Q: The target is a SnoaL-like domain protein from Marinomonas spartinae, and its site mixes greasy side chains with histidines and charged groups. How can an antibody Fv cover the former without stranding the latter away from water?

The target sequence is: MQLTKRLEQILTDVLTSTIINKTQLAEYFTLDYQQWVDNKTLNFSDFVKHIQSLKAHLHHCEVSFDQMISEDNKVHSSHTVTAQTKAGENIKMKVVGLFIFAENKLQRTEELTCLLSGPNHEKNIGSR

The starting design is: VH: EVQLVESGGGLVQPGGSLRLSCAASGFTINSYVIHWVRQAPGKGLEWVASILLFFGLTSYADSVKGRFTISADTSKNTAYLQMNSLRAEDTAVYYCARSSFSIGLFGLYFDEMDYWGQGTLVTVSS VL: DIQMTQSPSSLSASVGDRVTITCRASQSTTSWVAWYQQKPGKAPKLLIYSTDNLESGVPSRFSGSRSGTDFTLTISSLQPEDFATYYCQQEPIAGEEYTFGQGTKVEIK

This is the structural model for those sequences.
Amino acid sequence: MQLTKRLEQILTDVLTSTIINKTQLAEYFTLDYQQWVDNKTLNFSDFVKHIQSLKAHLHHCEVSFDQMISEDNKVHSSHTVTAQTKAGENIKMKVVGLFIFAENKLQRTEELTCLLSGPNHEKNIGSR
Amino acid sequence: EVQLVESGGGLVQPGGSLRLSCAASGFTINSYVIHWVRQAPGKGLEWVASILLFFGLTSYADSVKGRFTISADTSKNTAYLQMNSLRAEDTAVYYCARSSFSIGLFGLYFDEMDYWGQGTLVTVSS
Amino acid sequence: DIQMTQSPSSLSASVGDRVTITCRASQSTTSWVAWYQQKPGKAPKLLIYSTDNLESGVPSRFSGSRSGTDFTLTISSLQPEDFATYYCQQEPIAGEEYTFGQGTKVEIK
């Protein structure tokens, strides 16, 4: 299986799905999954809570894949996410990250995000 | 230059109502999480409620759920705490505080409370 | 939800002492901790964010660290202005409430 295509599938399915629950996420992520995001670390159960909370407040979410490189069980990805909140606000963010697979499921992700438009975007603009 | 100024505290009887205000300056409340945190005399800090207007998100401590309502008015850059069915154990100094938040690919993450107001005293007593 | 158990509840120390305050999370899940200082009659002030990062303007004698579920605030050389109550707080996960430790009162001998 080409892991770059698997990653595209996972990110697209998770970000655009209207229903997200632990059983569905377990098809994409291992039960020992760990997420590192902007100096925060989450286990699978916490990640599920975070993604459910986020998705409950978004209308539209789209992902555009800018560049991907893979080796062995790892994918480095650069992608852009655009979304609209249910309150009508717009979000655009750039994501750069390392995505580590166990077979066809994500076991660990490490990502940095940069909010290009939306709340607090001046705080993120100018980050090195 | 970031400031939060609470007002509206006072003496109220059990079962009464009170509305607290948190006037913000130096930032736009729509772009931050606004919290109410209370401290009973001689006691520790207790989180009460939060609002993140950008997402339309509110949350409440179990001890106040159903009695308190957090809201905000972006035109006045002010957050509010409507307190109903007040009890003696609601007696406290009420602080408002702000925090930023982070949006990751898979989540919404709330940050620490970086600025606090000086508090407003609510006394619930017969 | 994660409970934060803070210890000790109070301590007395002399100027120049090394002081250590511990917060223990009730679960092994990884979270970030903030530390606040509160002086009598004042609002809390952020000292440490994301477990070990000093807030701007905070003296370098303050530091934060983590070992497993134990989070530690250290004051390397206690100063008279450090008389205060210190609170830890778990930085919340979306959909969870904010949780403060019970507080530690530091008294200068």

A: That depends on which side chain meets which patch. Every structure and binding verdict here comes from computation, with nothing measured. Binder residues carry HC or LC for heavy or light chain, and unlabelled residues are the target's. Numbering is sequential along each chain. Each mutant is built on the template, the best design so far.

Q: HC Asn30, in CDR-H1, only grazes Glu89. Is HC Asn30Ser favourable or unfavourable for binding?

A: Neither; it is predicted to be neutral, so the template stays. Serine just brushes Pro119, apparently trading one marginal contact for another.

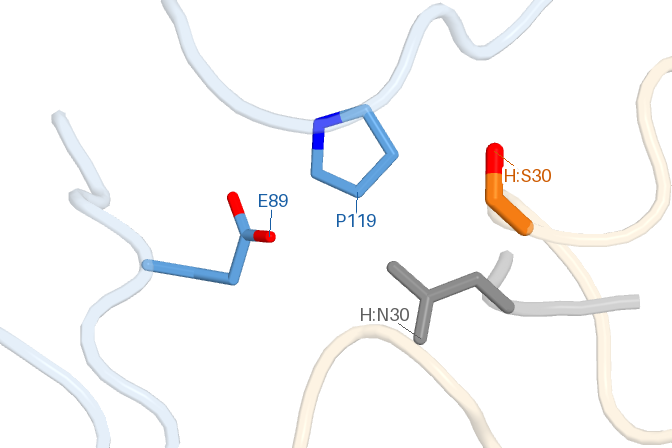
HC Asn30Ser is shown with Glu89 and Pro119, the old side chain in gray, the new in orange and target residues in blue. These views use one predicted model apiece and draw its polar contacts as dashes; the text goes by what most predictions agree on, which may be fewer bonds.

Q: HC Val33, in CDR-H1, has no lasting contact with the target. Would HC Val33Ile leave binding unaffected?

A: No, predicted binding rises, and this becomes the template. Isoleucine has no lasting contact either. Elsewhere, HC Ser102 gains a hydrogen bond to Asp38, while the HC Ile103 backbone loses one to Thr113. The effect may be indirect, and the contacts do not clearly explain it.

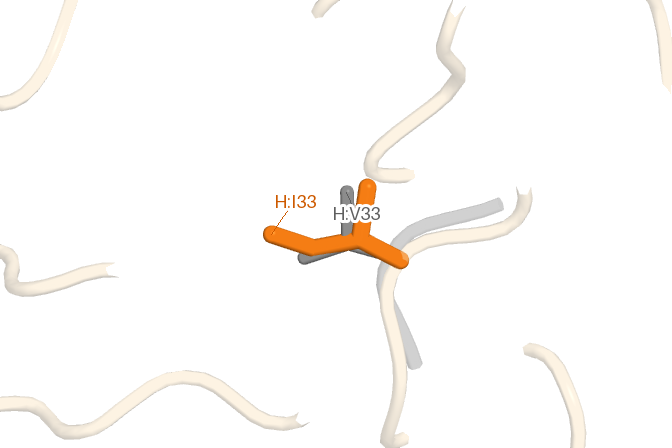
HC Val33Ile is shown with no target residue near enough to draw.

Q: HC Phe106, in CDR-H3, nestles among Leu11, Val14, Phe29, Phe47 and Ile51, with a backbone hydrogen bond to Ile51. I need a binder at least as good as the template. Does HC Phe106Met clear that bar?

A: No, it is predicted to fall far short. Methionine keeps Leu11, Phe29 and Phe47 and reaches Gln35, but loses Val14 and Ile51, hydrogen bond included. A flexible chain probably fills this hydrophobic pocket less well than a broad, rigid ring.

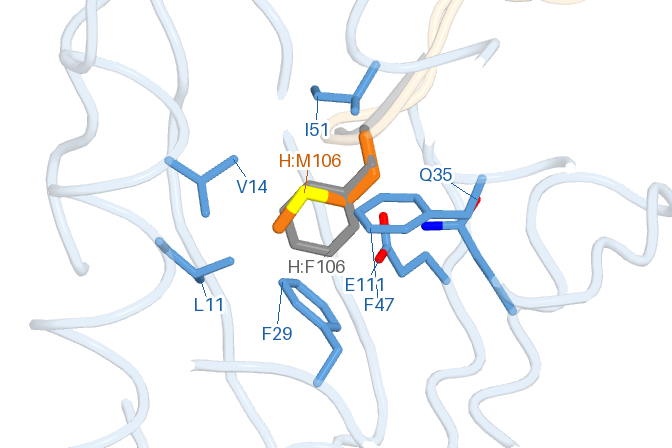
HC Phe106Met is shown with Leu11, Val14, Phe29, Gln35, Phe47 and Ile51.

Q: LC Ser50, in CDR-L2, scarcely reaches Lys40. Does LC Ser50Asp sacrifice binding strength?

A: No, computed strength is preserved, and the template stands. Aspartate forms a salt bridge with Lys40, perhaps adding little because HC Asp111 and LC Glu91 already pair with that lysine.

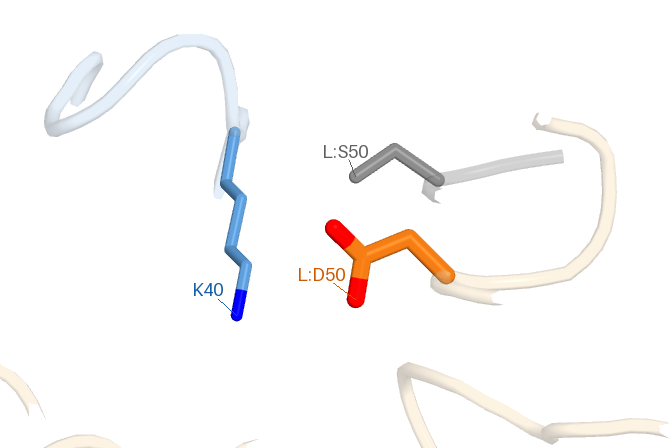
LC Ser50Asp is shown with Lys40.

Q: HC Ser31 lies against Pro119 and Asn120, and HC Phe55, in CDR-H2, against Leu54, His57, Thr85 and Ile91. Could HC Ser31Ile + HC Phe55Trp boost binding?

A: No, the pair is expected to reduce it. Both positions keep their partners and tryptophan adds Leu58, but HC Phe101 and HC Ile103 lose Pro119, and the latter also loses Ile91. The added bulk may displace CDR-H3, though neither mutation can be blamed alone.

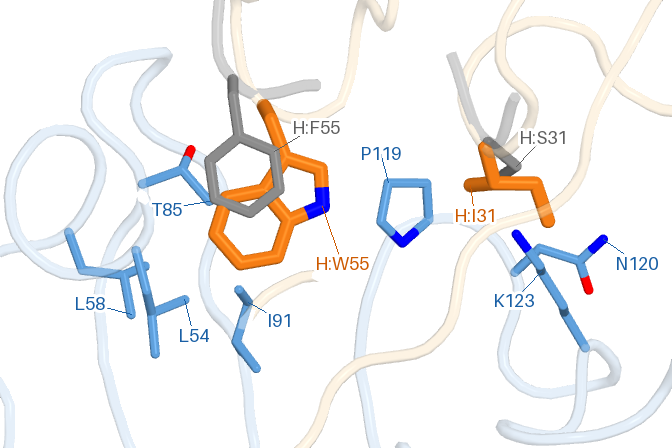
HC Ser31Ile + HC Phe55Trp is shown with Leu54, Leu58, Thr85, Ile91, Pro119 and Asn120.

Q: HC Gly107, in CDR-H3, skims His50, Ile51 and Leu54. Is HC Gly107Ser favourable or unfavourable?

A: Unfavourable, by prediction. Serine hydrogen-bonds to Gln35 and leans on His50, but nearby HC Leu105 loses His79 and Val95. The loop may need glycine's small size or backbone freedom to seat itself.

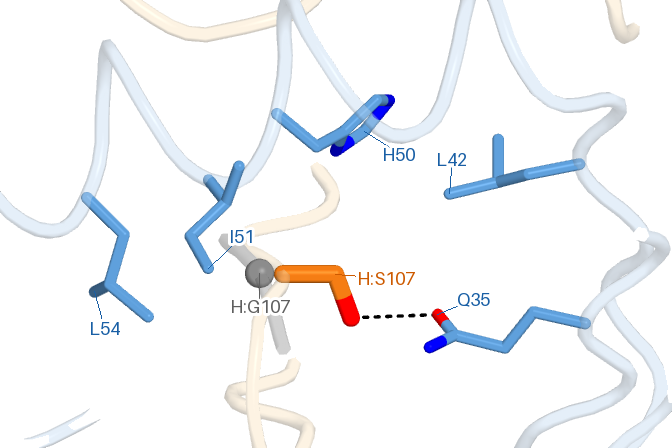
HC Gly107Ser is shown with Gln35, His50, Ile51 and Leu54.

Q: HC Phe54, in CDR-H2, covers Thr85, Glu89, Ile91, Gly118 and Pro119. Is it true that HC Phe54Ile leaves binding unaffected?

A: No, modelled binding drops sharply. Isoleucine retains only Ile91 and Pro119. Being greasy seems insufficient, since a short, branched side chain cannot span what the flat ring does.

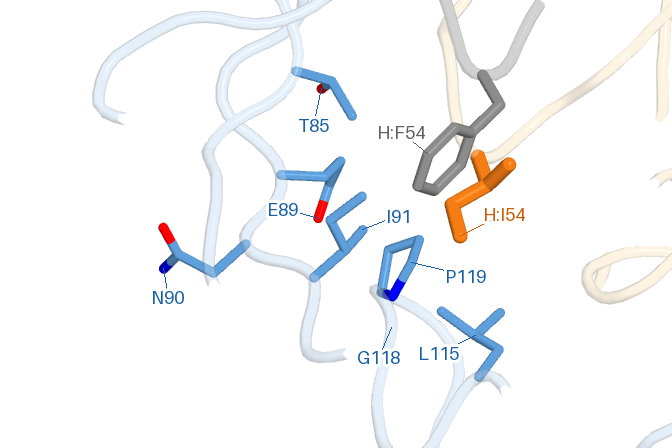
HC Phe54Ile is shown with Thr85, Glu89, Ile91, Gly118 and Pro119.

Q: HC Asn30 sits at the fringe of Glu89 and Pro119, and HC Leu57, in CDR-H2, rests on His57. Is HC Asn30Arg + HC Leu57Ile at least as good as the template?

A: Yes, it is predicted to surpass it, and both mutations carry forward. Arginine forms a salt bridge with Glu89, while isoleucine keeps His57. The new charge pair is a plausible cause, but neither mutation is seen alone.

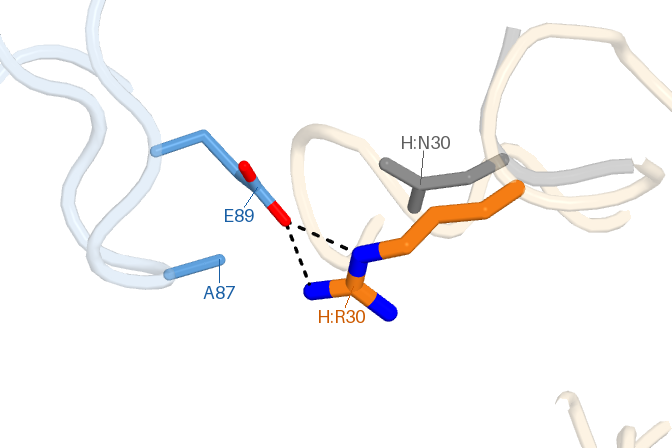
HC Asn30Arg is shown with Ala87 and Glu89.

Q: HC Leu105, in CDR-H3, touches Leu11, Leu15, His79 and Phe99, and its backbone hydrogen-bonds to Glu111. Does HC Leu105Gln sacrifice strength?

A: No, predicted strength improves, making this the template. Glutamine gives up Leu11, Leu15 and Phe99, but hydrogen-bonds to His79 and Glu111 and lies against Val95. Its amide probably satisfies polar groups that leucine's side chain can only cover.

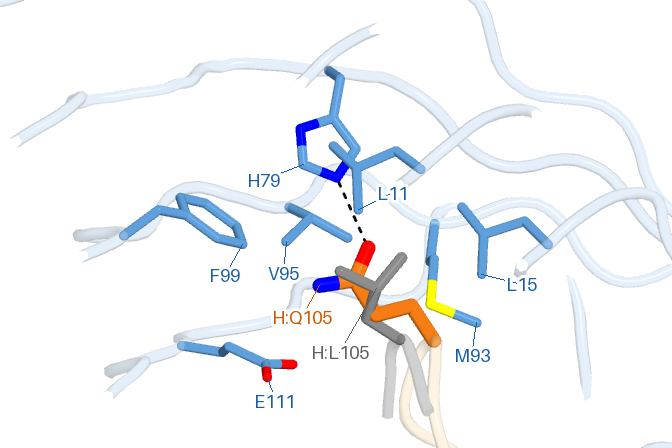
HC Leu105Gln is shown with Leu11, Leu15, His79, Val95, Phe99 and Glu111.

Q: HC Phe55 still bridges Leu54, His57, Thr85 and Ile91. Could HC Phe55Tyr boost binding?

A: No, it is expected to weaken binding. Tyrosine holds Thr85 and Ile91 but loses Leu54 and His57. Accommodating the hydroxyl may shift the ring away from that target helix.

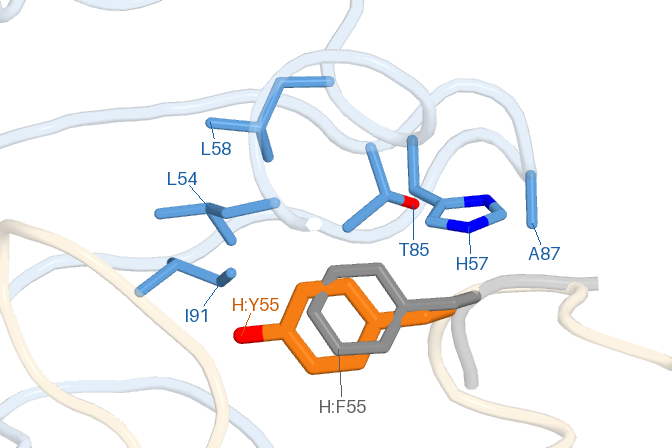
HC Phe55Tyr is shown with Leu54, His57, Thr85 and Ile91.

Q: In CDR-H3, HC Ile103 meets Ile91 and Pro119, and HC Tyr109 meets Val37 and His50. Does HC Ile103Leu + HC Tyr109Phe help or hurt?

A: Neither; the prediction is neutral, and the template stays. Leucine keeps Ile91, trades Pro119 for Leu54 and Met93, and makes a backbone hydrogen bond to Thr113. Phenylalanine adds Leu42. These similar side chains seem to offer different but equivalent packing.

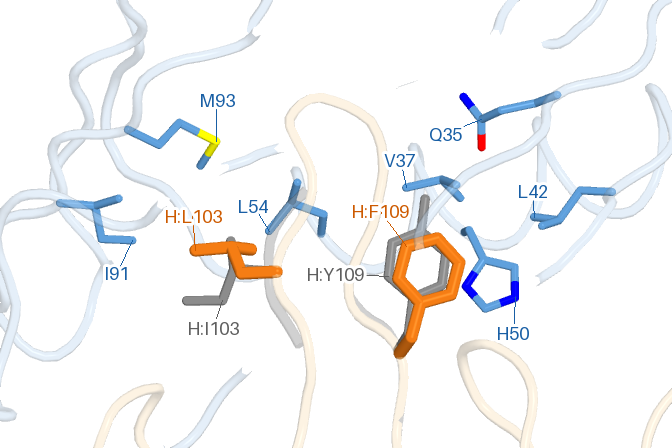
HC Ile103Leu + HC Tyr109Phe is shown with Val37, Leu42, His50, Leu54, Ile91 and Met93.

Q: HC Gly56, in CDR-H2, lightly brushes Ala87. Would HC Gly56Val leave binding unaffected?

A: Yes, predicted binding is essentially unaffected, so glycine stays. Valine settles against Ala87, but HC Phe54 loses Thr85, HC Phe55 loses Leu54 and HC Ser31 loses Pro119. Gain and losses may cancel.

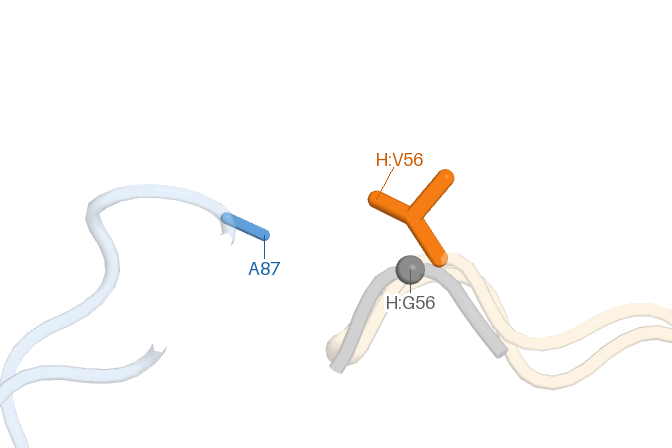
HC Gly56Val is shown with Ala87.

Q: With HC Ile103 still against Ile91 and Pro119, does HC Ile103Leu alone meet the template's standard?

A: Yes, it is computed to match the template, without replacing it. Leucine again contacts Leu54, Ile91 and Met93, while HC Phe55 loses Leu54 and His57. Packing appears merely redistributed.

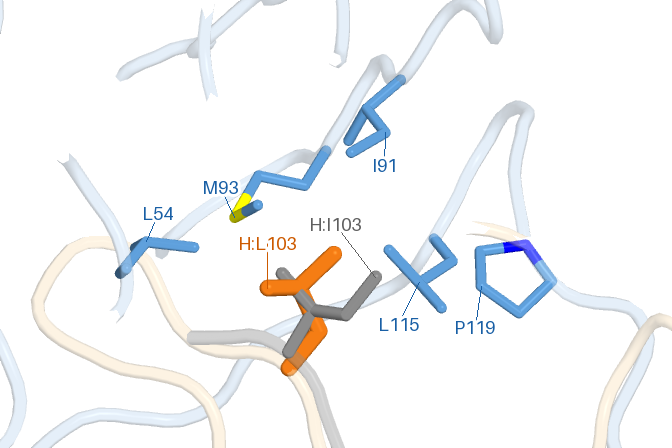
HC Ile103Leu is shown with Leu54, Ile91, Met93 and Pro119.

Q: HC Phe55Asn replaces the ring lying between Leu54, His57, Thr85 and Ile91. Does it sacrifice strength?

A: Yes, a great deal of predicted strength is lost. Asparagine hydrogen-bonds to His57 but keeps none of the ring's packing. It is probably too small and polar for this patch.

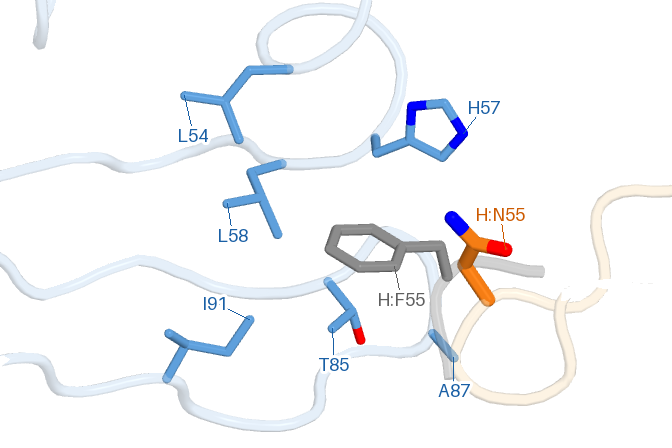
HC Phe55Asn is shown with Leu54, His57, Thr85 and Ile91.

Q: HC Tyr109 rests on Val37 and His50. Could HC Tyr109Phe alone boost binding?

A: No, binding is expected to stay level, and tyrosine remains. Phenylalanine keeps both partners and adds Lys40 and Leu42. The hydroxyl seems dispensable in this template.

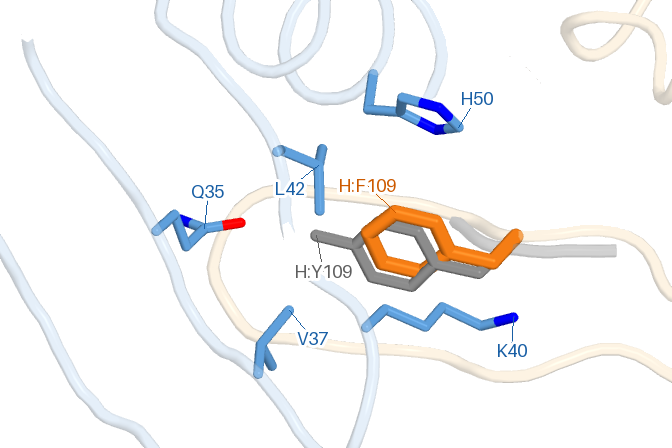
HC Tyr109Phe is shown with Val37, Lys40, Leu42 and His50.

Q: HC Ser100, in CDR-H3, makes glancing contact with His121. Is HC Ser100Glu favourable or unfavourable?

A: Neither; it looks neutral in the prediction and is not kept. Glutamate also only grazes His121, so its charge apparently finds no useful partner.

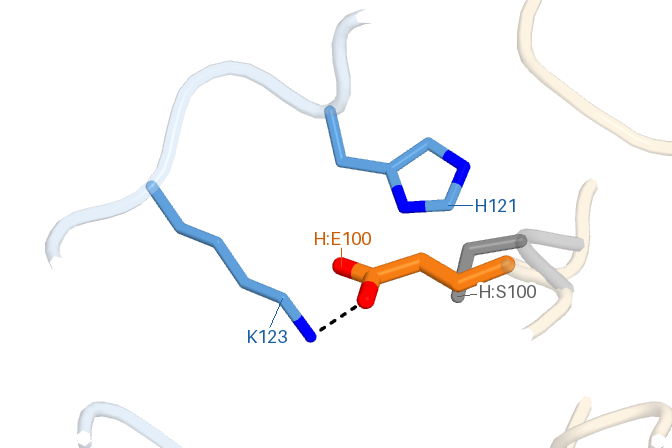
HC Ser100Glu is shown with His121 and Lys123.

Q: Which design is best overall?

A: The one carrying HC Asn30Arg + HC Val33Ile + HC Leu57Ile + HC Leu105Gln. It is predicted to bind far better than the start, and its interface is modelled with confidence.

Its sequence is: VH: EVQLVESGGGLVQPGGSLRLSCAASGFTIRSYIIHWVRQAPGKGLEWVASILLFFGITSYADSVKGRFTISADTSKNTAYLQMNSLRAEDTAVYYCARSSFSIGQFGLYFDEMDYWGQGTLVTVSS VL: DIQMTQSPSSLSASVGDRVTITCRASQSTTSWVAWYQQKPGKAPKLLIYSTDNLESGVPSRFSGSRSGTDFTLTISSLQPEDFATYYCQQEPIAGEEYTFGQGTKVEIK

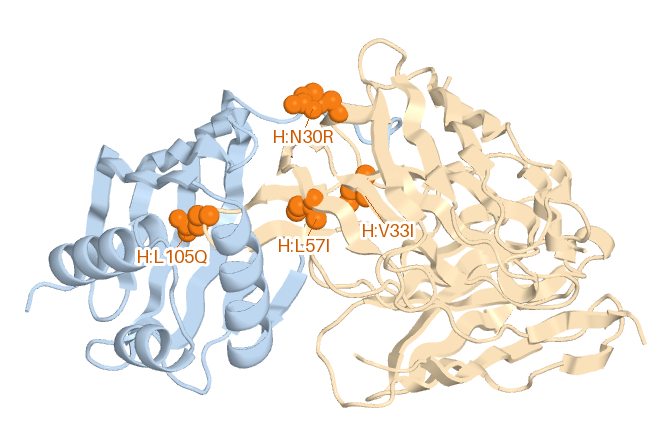
The whole final complex is shown with the target pale blue, the binder pale orange and side chains that differ from the start as orange spheres.

Q: What does this target want from a binder?

A: The predictions favour phenylalanine at HC 106 in the hydrophobic pocket, at HC 54 across Ile91 and Pro119, and at HC 55 between Leu54 and Ile91. They favour glutamine at HC 105, facing His79 and Glu111, and glycine at HC 107. HC Ile33 helps for unclear reasons, and HC Arg30, opposite Glu89, helps at least in company with HC Ile57. HC Asp111 and LC Glu91 pair with Lys40, and another acid there adds little. HC 103 accepts isoleucine or leucine, and HC 109 tyrosine or phenylalanine.

The predictions argue against replacing the phenylalanines at HC 54, 55 and 106 with smaller side chains, adding a hydroxyl at HC 55, or enlarging HC 31 and HC 55 together. They also suggest weighing any new contact against what neighbouring residues lose.